Swapping side chains on a nanobody against a CoA-binding protein

The target is a CoA-binding protein from a Spirochaetota bacterium: MENLIRDYLIGKTFAVVGASRNPSKFGYQVFRNLLMRGKTVYPINPNIDEIDGIKVYKSIIEIPEVPFGAHFIVPPTVTEKVLEDVIKKGINYVWMQPGSESKRAIELCKNNGINVIYNRCILQIPV

The starting nanobody, numbered sequentially along its chain: EVQLVESGGGLVQTGDSLRLSCAASGSTSGISIMAWFRQAPGKQRELVARVLPSGTTNYADFAKVRFTISRDTAKQTVYLQMSSLRPEDTAVYYCAVLKKPDQYWGQGTQVTVSS

Backbone model:
């Protein structure tokens, strides 16, 4: 897992599924954390248009490039559904924040050759 | 480093078939996923198909019926057989491979489908 986390954090471009405008939510905090690491971030949330002046996309499919990874801060059933778009988009790295994972979501990643991180919080890893 | 060289692109007519090839060379041990993407003028780059080391394949919806991805692991080569080609298939087709943690891209091969 630690080697996989290092590999993930070398990546430069990320979708953040469940990004939020609310500074007290993990969806905002993870969005800001990846920006602080110098990453290009594509926030994904069907209900908002921007966060801190950065365009928010309705879905992963709409992103204008193929991101290196996708970070999930959503309920497990939403994770499972959005993973179909991750597969279609060709994203190879996924991080499911605590509470976003399920056995089915993890298995879907493994069966499709997607490198999956779960049961770890990026906010606990030094920038 | 991994180098990827696509071949097999060209100008064809609606209804034709075409086979794309992509050979990986250099430090090819550890290549896991091989894939084809495409980018039409003014469009986003999109996955066409990928193949895992197990032989499991994934296809975009537009490709499921008309395109077949395959790989020759001994040659580290990935193929895309395209049939019943349409003008909307006109794009630059890119080979991609995953050699963890990096994804490598070819320079692309042009496919143009005329009416």
């Amino acid at each position: 897992m630690e080697n996989l986390i290092r590999d993930y954090l070398i990546g430069k471009t990320f979708a953040v599924v469940g990004a939020s405008r609310n500074p007290s939510k993990f969806g905002y905090q993870v969005f800001r954390n990846l920006l602080m690491r110098g990453k290009t971030v594509y926030p994904i949330n069907p209900n908002i248009d921007e966060i801190d002046g950065i365009k928010v996309y309705k879905s992963i499919i709409e992103i204008p490039e193929v991101p290196f990874g996708a970070h999930f801060i959503v309920p497990p059933t939403v994770t499972e559904k959005v993973l179909e778009d991750v597969i279609k988009k060709g994203i190879n790295y996924v991080w499911m924040q605590p509470g976003s994972e399920s056995k089915r979501a993890i298995e879907l990643c493994k069966n499709n050759g997607i490198n999956v991180i779960y049961n770890r919080c990026i906010l606990q890893i030094p920038v | 480093e991994v180098q990827l060289v696509e071949s097999g692109g060209g100008l064809v007519q609606t209804g034709d078939s075409l086979r794309l090839s992509c050979a990986a060379s250099g430090s090819t041990s550890g290549i896991s996923i091989m894939a084809w993407f495409r980018q039409a003028p003014g469009k986003q780059r999109e996955l066409v198909a990928r193949v895992l080391p197990s032989g499991t394949t994934n296809y975009a919806d537009f490709a499921k019926v008309r395109f077949t991805i395959s790989r020759d692991t001994a040659k580290q080569t990935v193929y895309l057989q395209m049939s019943s080609l349409r003008p909307e298939d006109t794009a630059v087709y890119y080979c991609a491979v995953l050699k963890k943690p990096d994804q490598y891209w070819g320079q692309g091969t042009q496919v143009t489908v005329s009416s």

Every structure and effect described here comes from a computer prediction, with nothing measured.

Round 1 tests R to K at position 50 and N to L at position 58, both in the nanobody's CDR2, and the result is predicted to bind much more tightly than the starting design. R50 only grazed the target, while the shorter K50 hydrogen bonds to the backbone of target N112, plausibly because its amine fits there better. L58 trades a hydrogen bond with that same residue for packing. In the framework, L47 gains a backbone hydrogen bond with target K88, and Q44 loses its bond to target K89. Either swap could be responsible, and both go into the template, the best design so far.

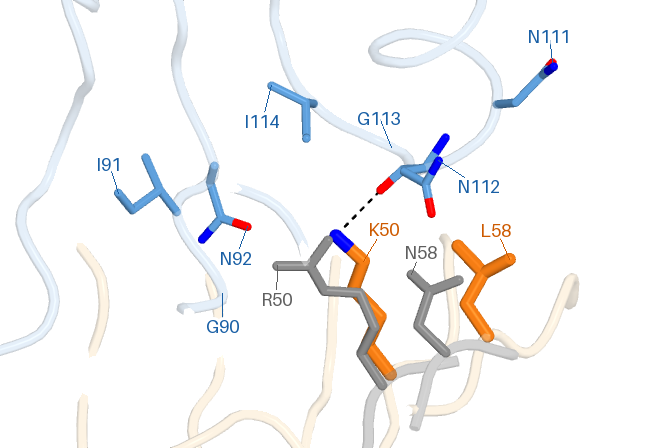
R to K at 50 and N to L at 58 near target N92, N112 and G113, with old side chains gray, new ones orange and target residues blue. These views use one predicted model apiece and draw its polar contacts as dashes; some don't hold up in repeat predictions, and the text doesn't count them.

In round 2, it would seem that I to L at position 33, L to E at position 52 and L to F at position 58 leave predicted affinity much higher. L33, in CDR1, and E52, in CDR2, make only glancing contact. F58 spreads across target N111, N112 and G113, and a flat ring may suit this loop, where glycine leaves the backbone exposed. Nanobody K50 adds hydrogen bonds to target N92 and the G113 backbone, though CDR3 residues L98 and Q103 lose their hold on N92. All three swaps join the template.

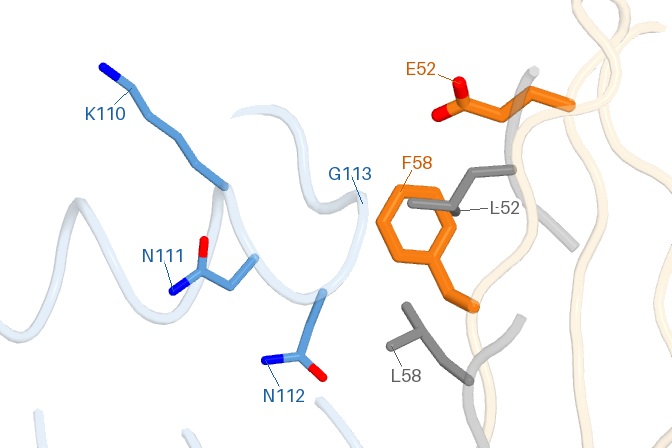
L to F at 58 and L to E at 52, with target K110 through G113.

Round 3 brings L to T at position 33, E to H at position 52 and K to N at position 100, and predicted affinity falls far below the template's. No reliable complex emerges. Positions 33 and 52 had little contact to lose, so a likely culprit is K100 in CDR3, whose salt bridge with target D7 a neutral asparagine cannot make.

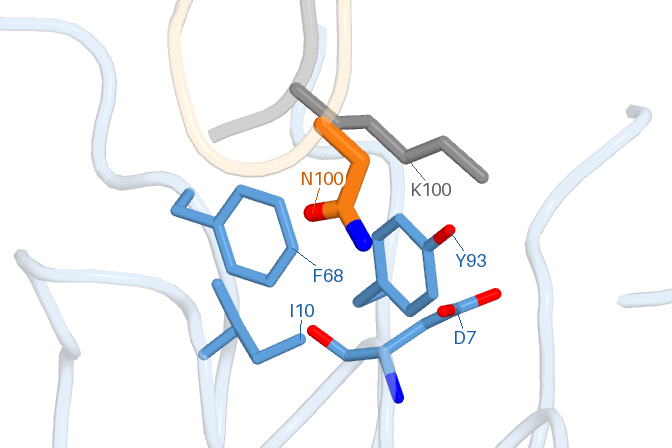
K to N at 100, with target D7, I10, F68 and Y93.

A quick pass on round 4: K to F at position 50, L to F at position 98 and D to G at position 102 seem to hurt predicted binding badly. The model cannot place this variant with confidence. A phenyl ring cannot supply K50's hydrogen bonds, glycine gives up D102's salt bridge with target K12, and the side chain against target F68 grows. Any of these could matter.

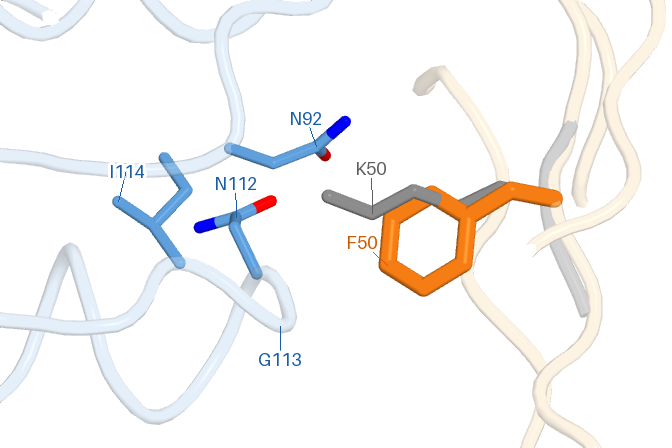
K to F at 50, laid onto the template's pose beside target N92, N112 and G113.

I'd call round 5, with K to R at position 50, E to L at position 52 and Q to D at position 103, a heavy loser for predicted binding. Its placement is uncertain. The first two swaps restore starting residues, and arginine's broad tip may not fit where lysine bonds. Q103 only brushed target V66 and N92, so its contacts say little about the aspartate.

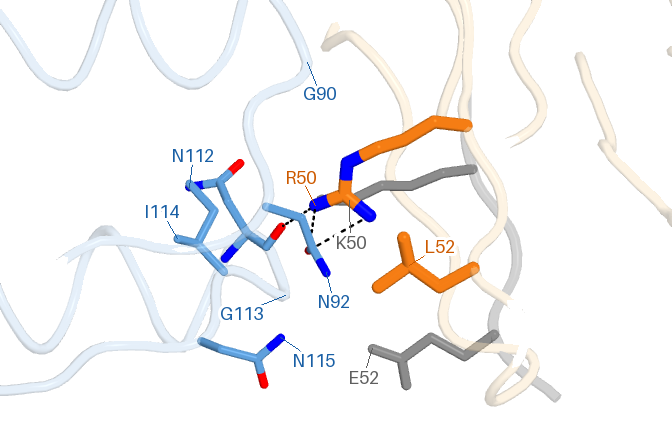
K to R at 50 and E to L at 52, with target N92, N112 and G113.

Round 6 evaluates K to Q at position 50 and D to G at position 102, giving a much looser predicted binder with no dependable pose. Glutamine can donate hydrogen bonds but lacks lysine's charge and reach. The bridge to target K12 goes too, so the two losses cannot be separated.

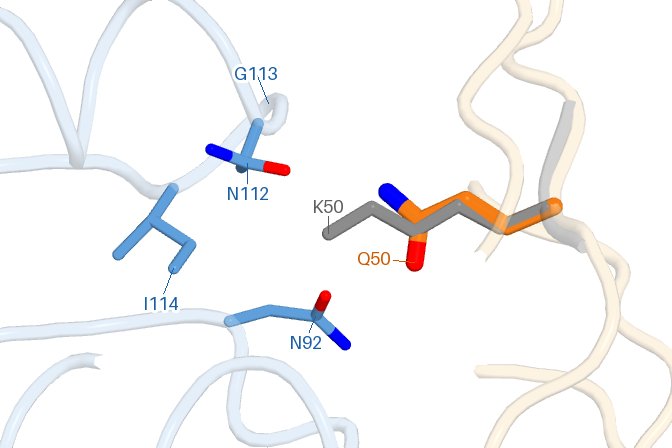
K to Q at 50, laid onto the template's pose near target N92, N112 and G113.

In round 7, L to Y at position 33, E to Q at position 52 and L to F at position 98 appear to leave predicted affinity lower. Y33 now rests against target N92, F98 reaches target Y93 as well as F68, and Q52 stays peripheral. The added contacts do not explain the drop.

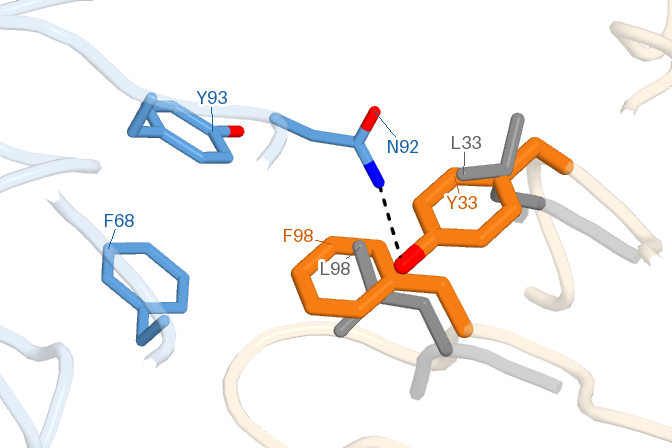
L to F at 98 and L to Y at 33, with target F68, N92 and Y93.

For round 8's F to Y at position 58, D to E at position 102 and Q to L at position 103, modelled affinity is greatly diminished. The nanobody lands in a different pose, with Y58 grazing target R37 and G38, E102 against target P23, and L103 contacting target Y28, R32 and M36. These contacts say little about how each swap would fit the original site.

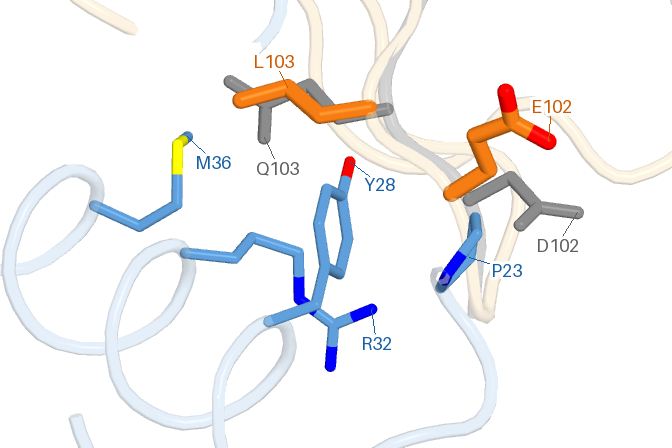
Q to L at 103 and D to E at 102, with the old binder laid onto the new pose near target P23, Y28, R32 and M36.

At a glance, round 9's F to D at position 58, K to S at position 100 and P to Q at position 101 look very damaging to predicted binding. There is no trustworthy pose. Small or polar side chains replace the ring on the target's N111 to G113 loop, the bridge to target D7 and the proline against target I10 and K12, probably too much to lose at once.

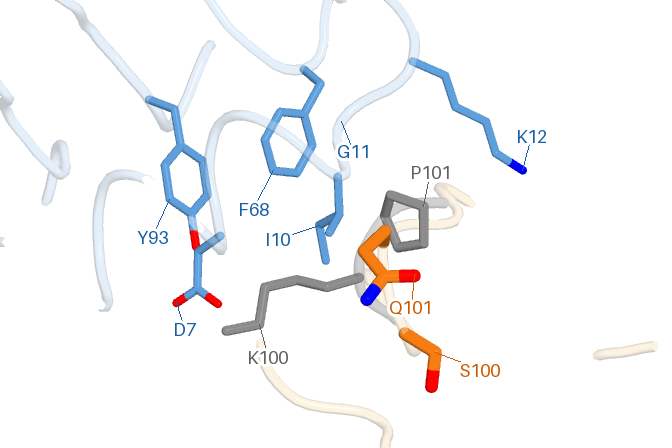
P to Q at 101 and K to S at 100, laid onto the template's pose by target D7, I10 and K12.

I'd rate round 10, L to W at position 33 with L to F at position 98, a big predicted loss. As in round 7, the larger residues reach target N92 and Y93. This time nanobody Q44 lets go of target I61, and P101 of target K12. Extra bulk may nudge the nanobody out of its seat.

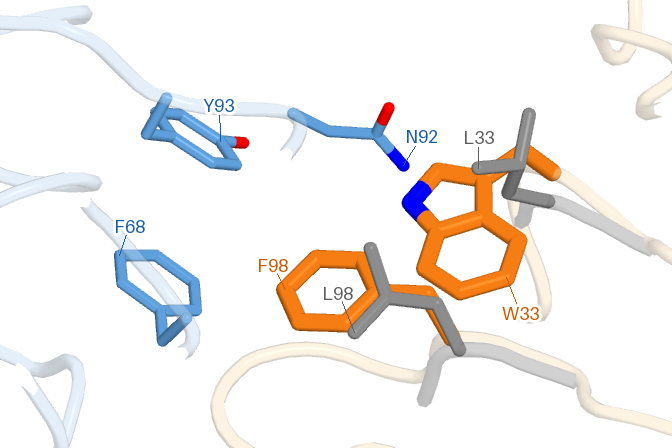
L to F at 98 and L to W at 33, with target F68, N92 and Y93.

Round 11 tries F to E at position 58 and Q to E at position 103, and the binder is predicted to be far looser, with no settled placement. Glutamate offers no flat face to the target loop, and burying its charge there would likely be costly, though the second new charge may contribute.

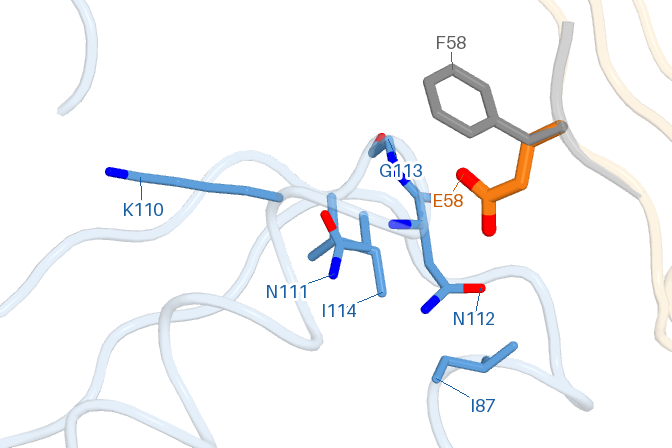
F to E at 58, laid onto the template's pose beside target N111, N112 and G113.

It seems that round 12's F to Y at position 58, L to Q at position 98 and K to R at position 100 lower predicted affinity. Y58 keeps the ring's contacts, and R100 still bridges to target D7. Q98, however, leaves target F68 and only brushes N92, while nanobody P101 slips off target K12. Lost hydrophobic packing is a reasonable suspect.

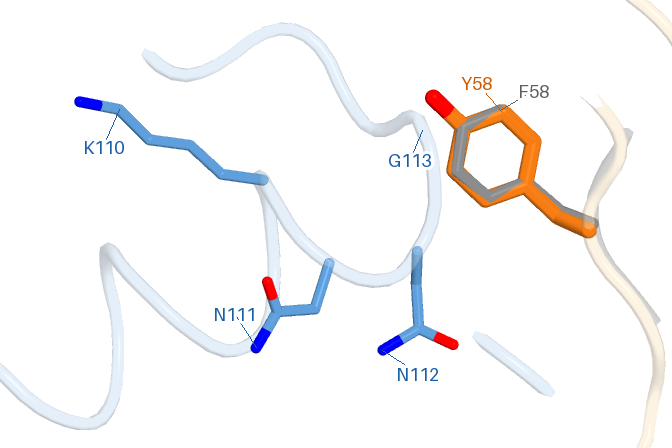
F to Y at 58, with target K110 through G113.

With K to Y at position 50 and K to W at position 100 in round 13, computed affinity is sharply reduced, and the model finds no convincing complex. Bulky rings probably cannot replace either K50's hydrogen bonds or K100's charge pairing with target D7.

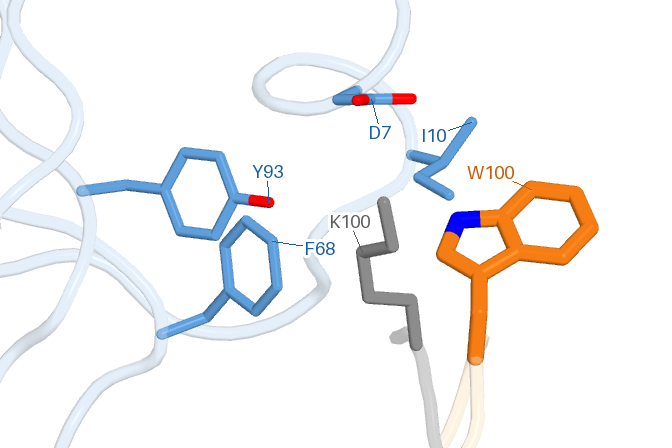
K to W at 100, laid onto the template's pose near target D7, I10, F68 and Y93.

A first look at round 14 has F to Y at position 58, K to Y at position 100 and D to E at position 102 hurting predicted binding severely. Y58 holds the loop, and E102 keeps the bridge to target K12, though P101 loses touch with that residue. Y100 lies against target D7, I10 and F68 and bonds to the D7 backbone, which may be poor compensation for its lost salt bridge.

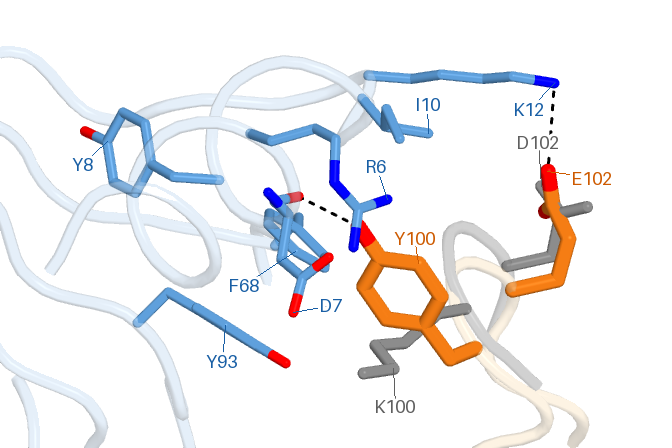
K to Y at 100 and D to E at 102, with target D7, I10, K12 and F68.

I'd count round 15, K to Q at position 50 and P to Q at position 101, as a major predicted setback. Q50 again comes with an uncertain pose, this time with D102 intact. That points toward the missing lysine, although losing proline's packing and rigidity could also matter.

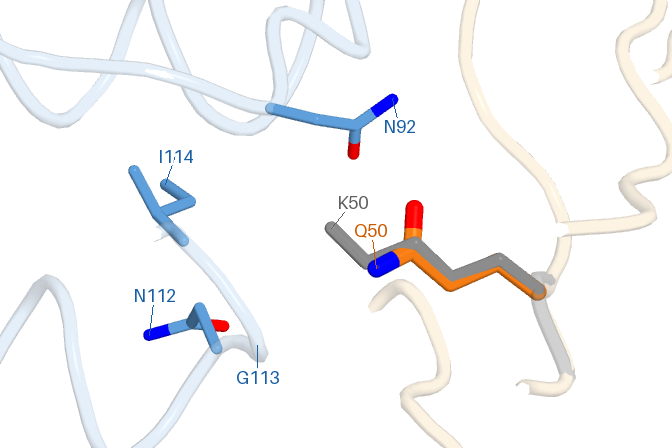
K to Q at 50, laid onto the template's pose beside target N92, N112 and G113.

Round 16 combines F to Y at position 58, K to F at position 100 and P to V at position 101 into a looser predicted binder. Y58 covers the same loop, F100 and V101 both meet target D7 and I10, and V101 also reaches target F68. The D7 salt bridge is gone, as is nanobody Q44's contact with target I61. Hydrophobic packing may offset part of that, since the drop is smaller than in round 14.

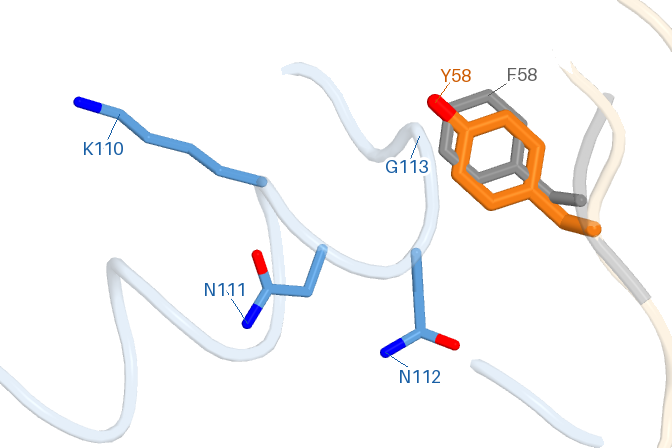
F to Y at 58, next to target N111, N112 and G113.

Round 17's L to A at position 33 and P to K at position 101 would seem to leave predicted affinity far lower, with no credible pose. L33 hardly met the target, whereas a lysine at 101 frees the CDR3 backbone and puts positive charge near target K12, where repulsion is plausible.

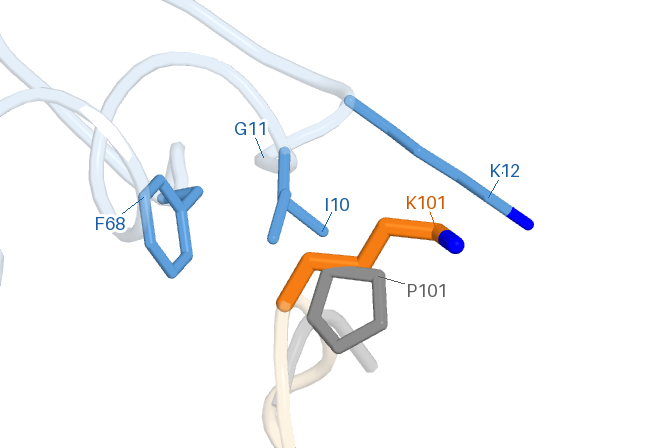
P to K at 101, with target I10, G11, K12 and F68.

After round 18's F to R at position 58 and D to N at position 102, predicted affinity is much diminished. R58 bonds to the backbone of target N111 and still lies on N112 and G113, but nanobody K50 no longer packs against G113. N102 makes no lasting contact, suggesting that the pairing with target K12 depends on charge.

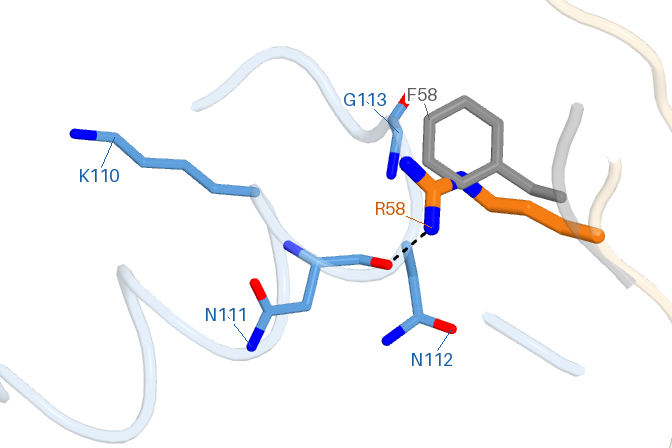
F to R at 58, with target K110 through G113.

The best design overall is the round 2 template, carrying L33, K50, E52 and F58, and it is predicted to bind far better than the start, with a confident interface: EVQLVESGGGLVQTGDSLRLSCAASGSTSGISLMAWFRQAPGKQRELVAKVEPSGTTFYADFAKVRFTISRDTAKQTVYLQMSSLRPEDTAVYYCAVLKKPDQYWGQGTQVTVSS

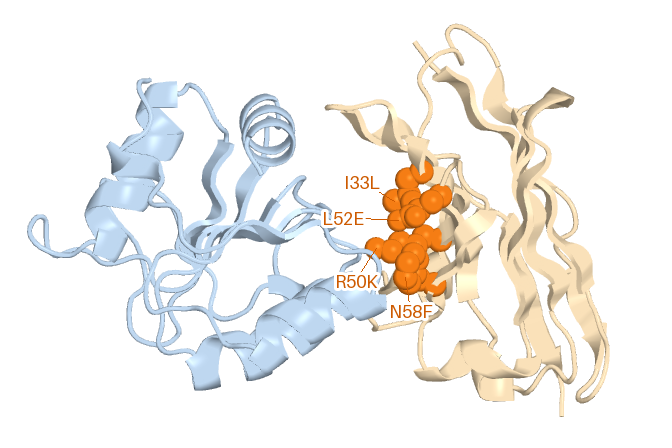
The whole final complex, with the target pale blue, the nanobody pale orange and side chains that differ from the start as orange spheres.

The predictions favor a nanobody that holds this target in two places. In CDR2, they favor lysine at 50, bonding to target N92 and the backbone of N112 and G113, and phenylalanine at 58, lying across target N111 to G113. In CDR3, they favor a positive K100 for target D7, a negative D102 for target K12, a compact P101 against target I10 and K12, and a medium-sized hydrophobic L98 on target F68. Framework residues complete the interface, with F37 and L47 on target G90, L47 bonded to the K88 backbone, Q44 on I61 and W105 on V66.

Since swaps always came in groups, these preferences are inferences. The strongest warning is against replacing K50, as every variant that did so lost a reliable pose. The predictions also discourage charge at 58, neutralizing 100 or 102, replacing P101, and putting large rings at 33 and 98, where added contact came with weaker predicted binding.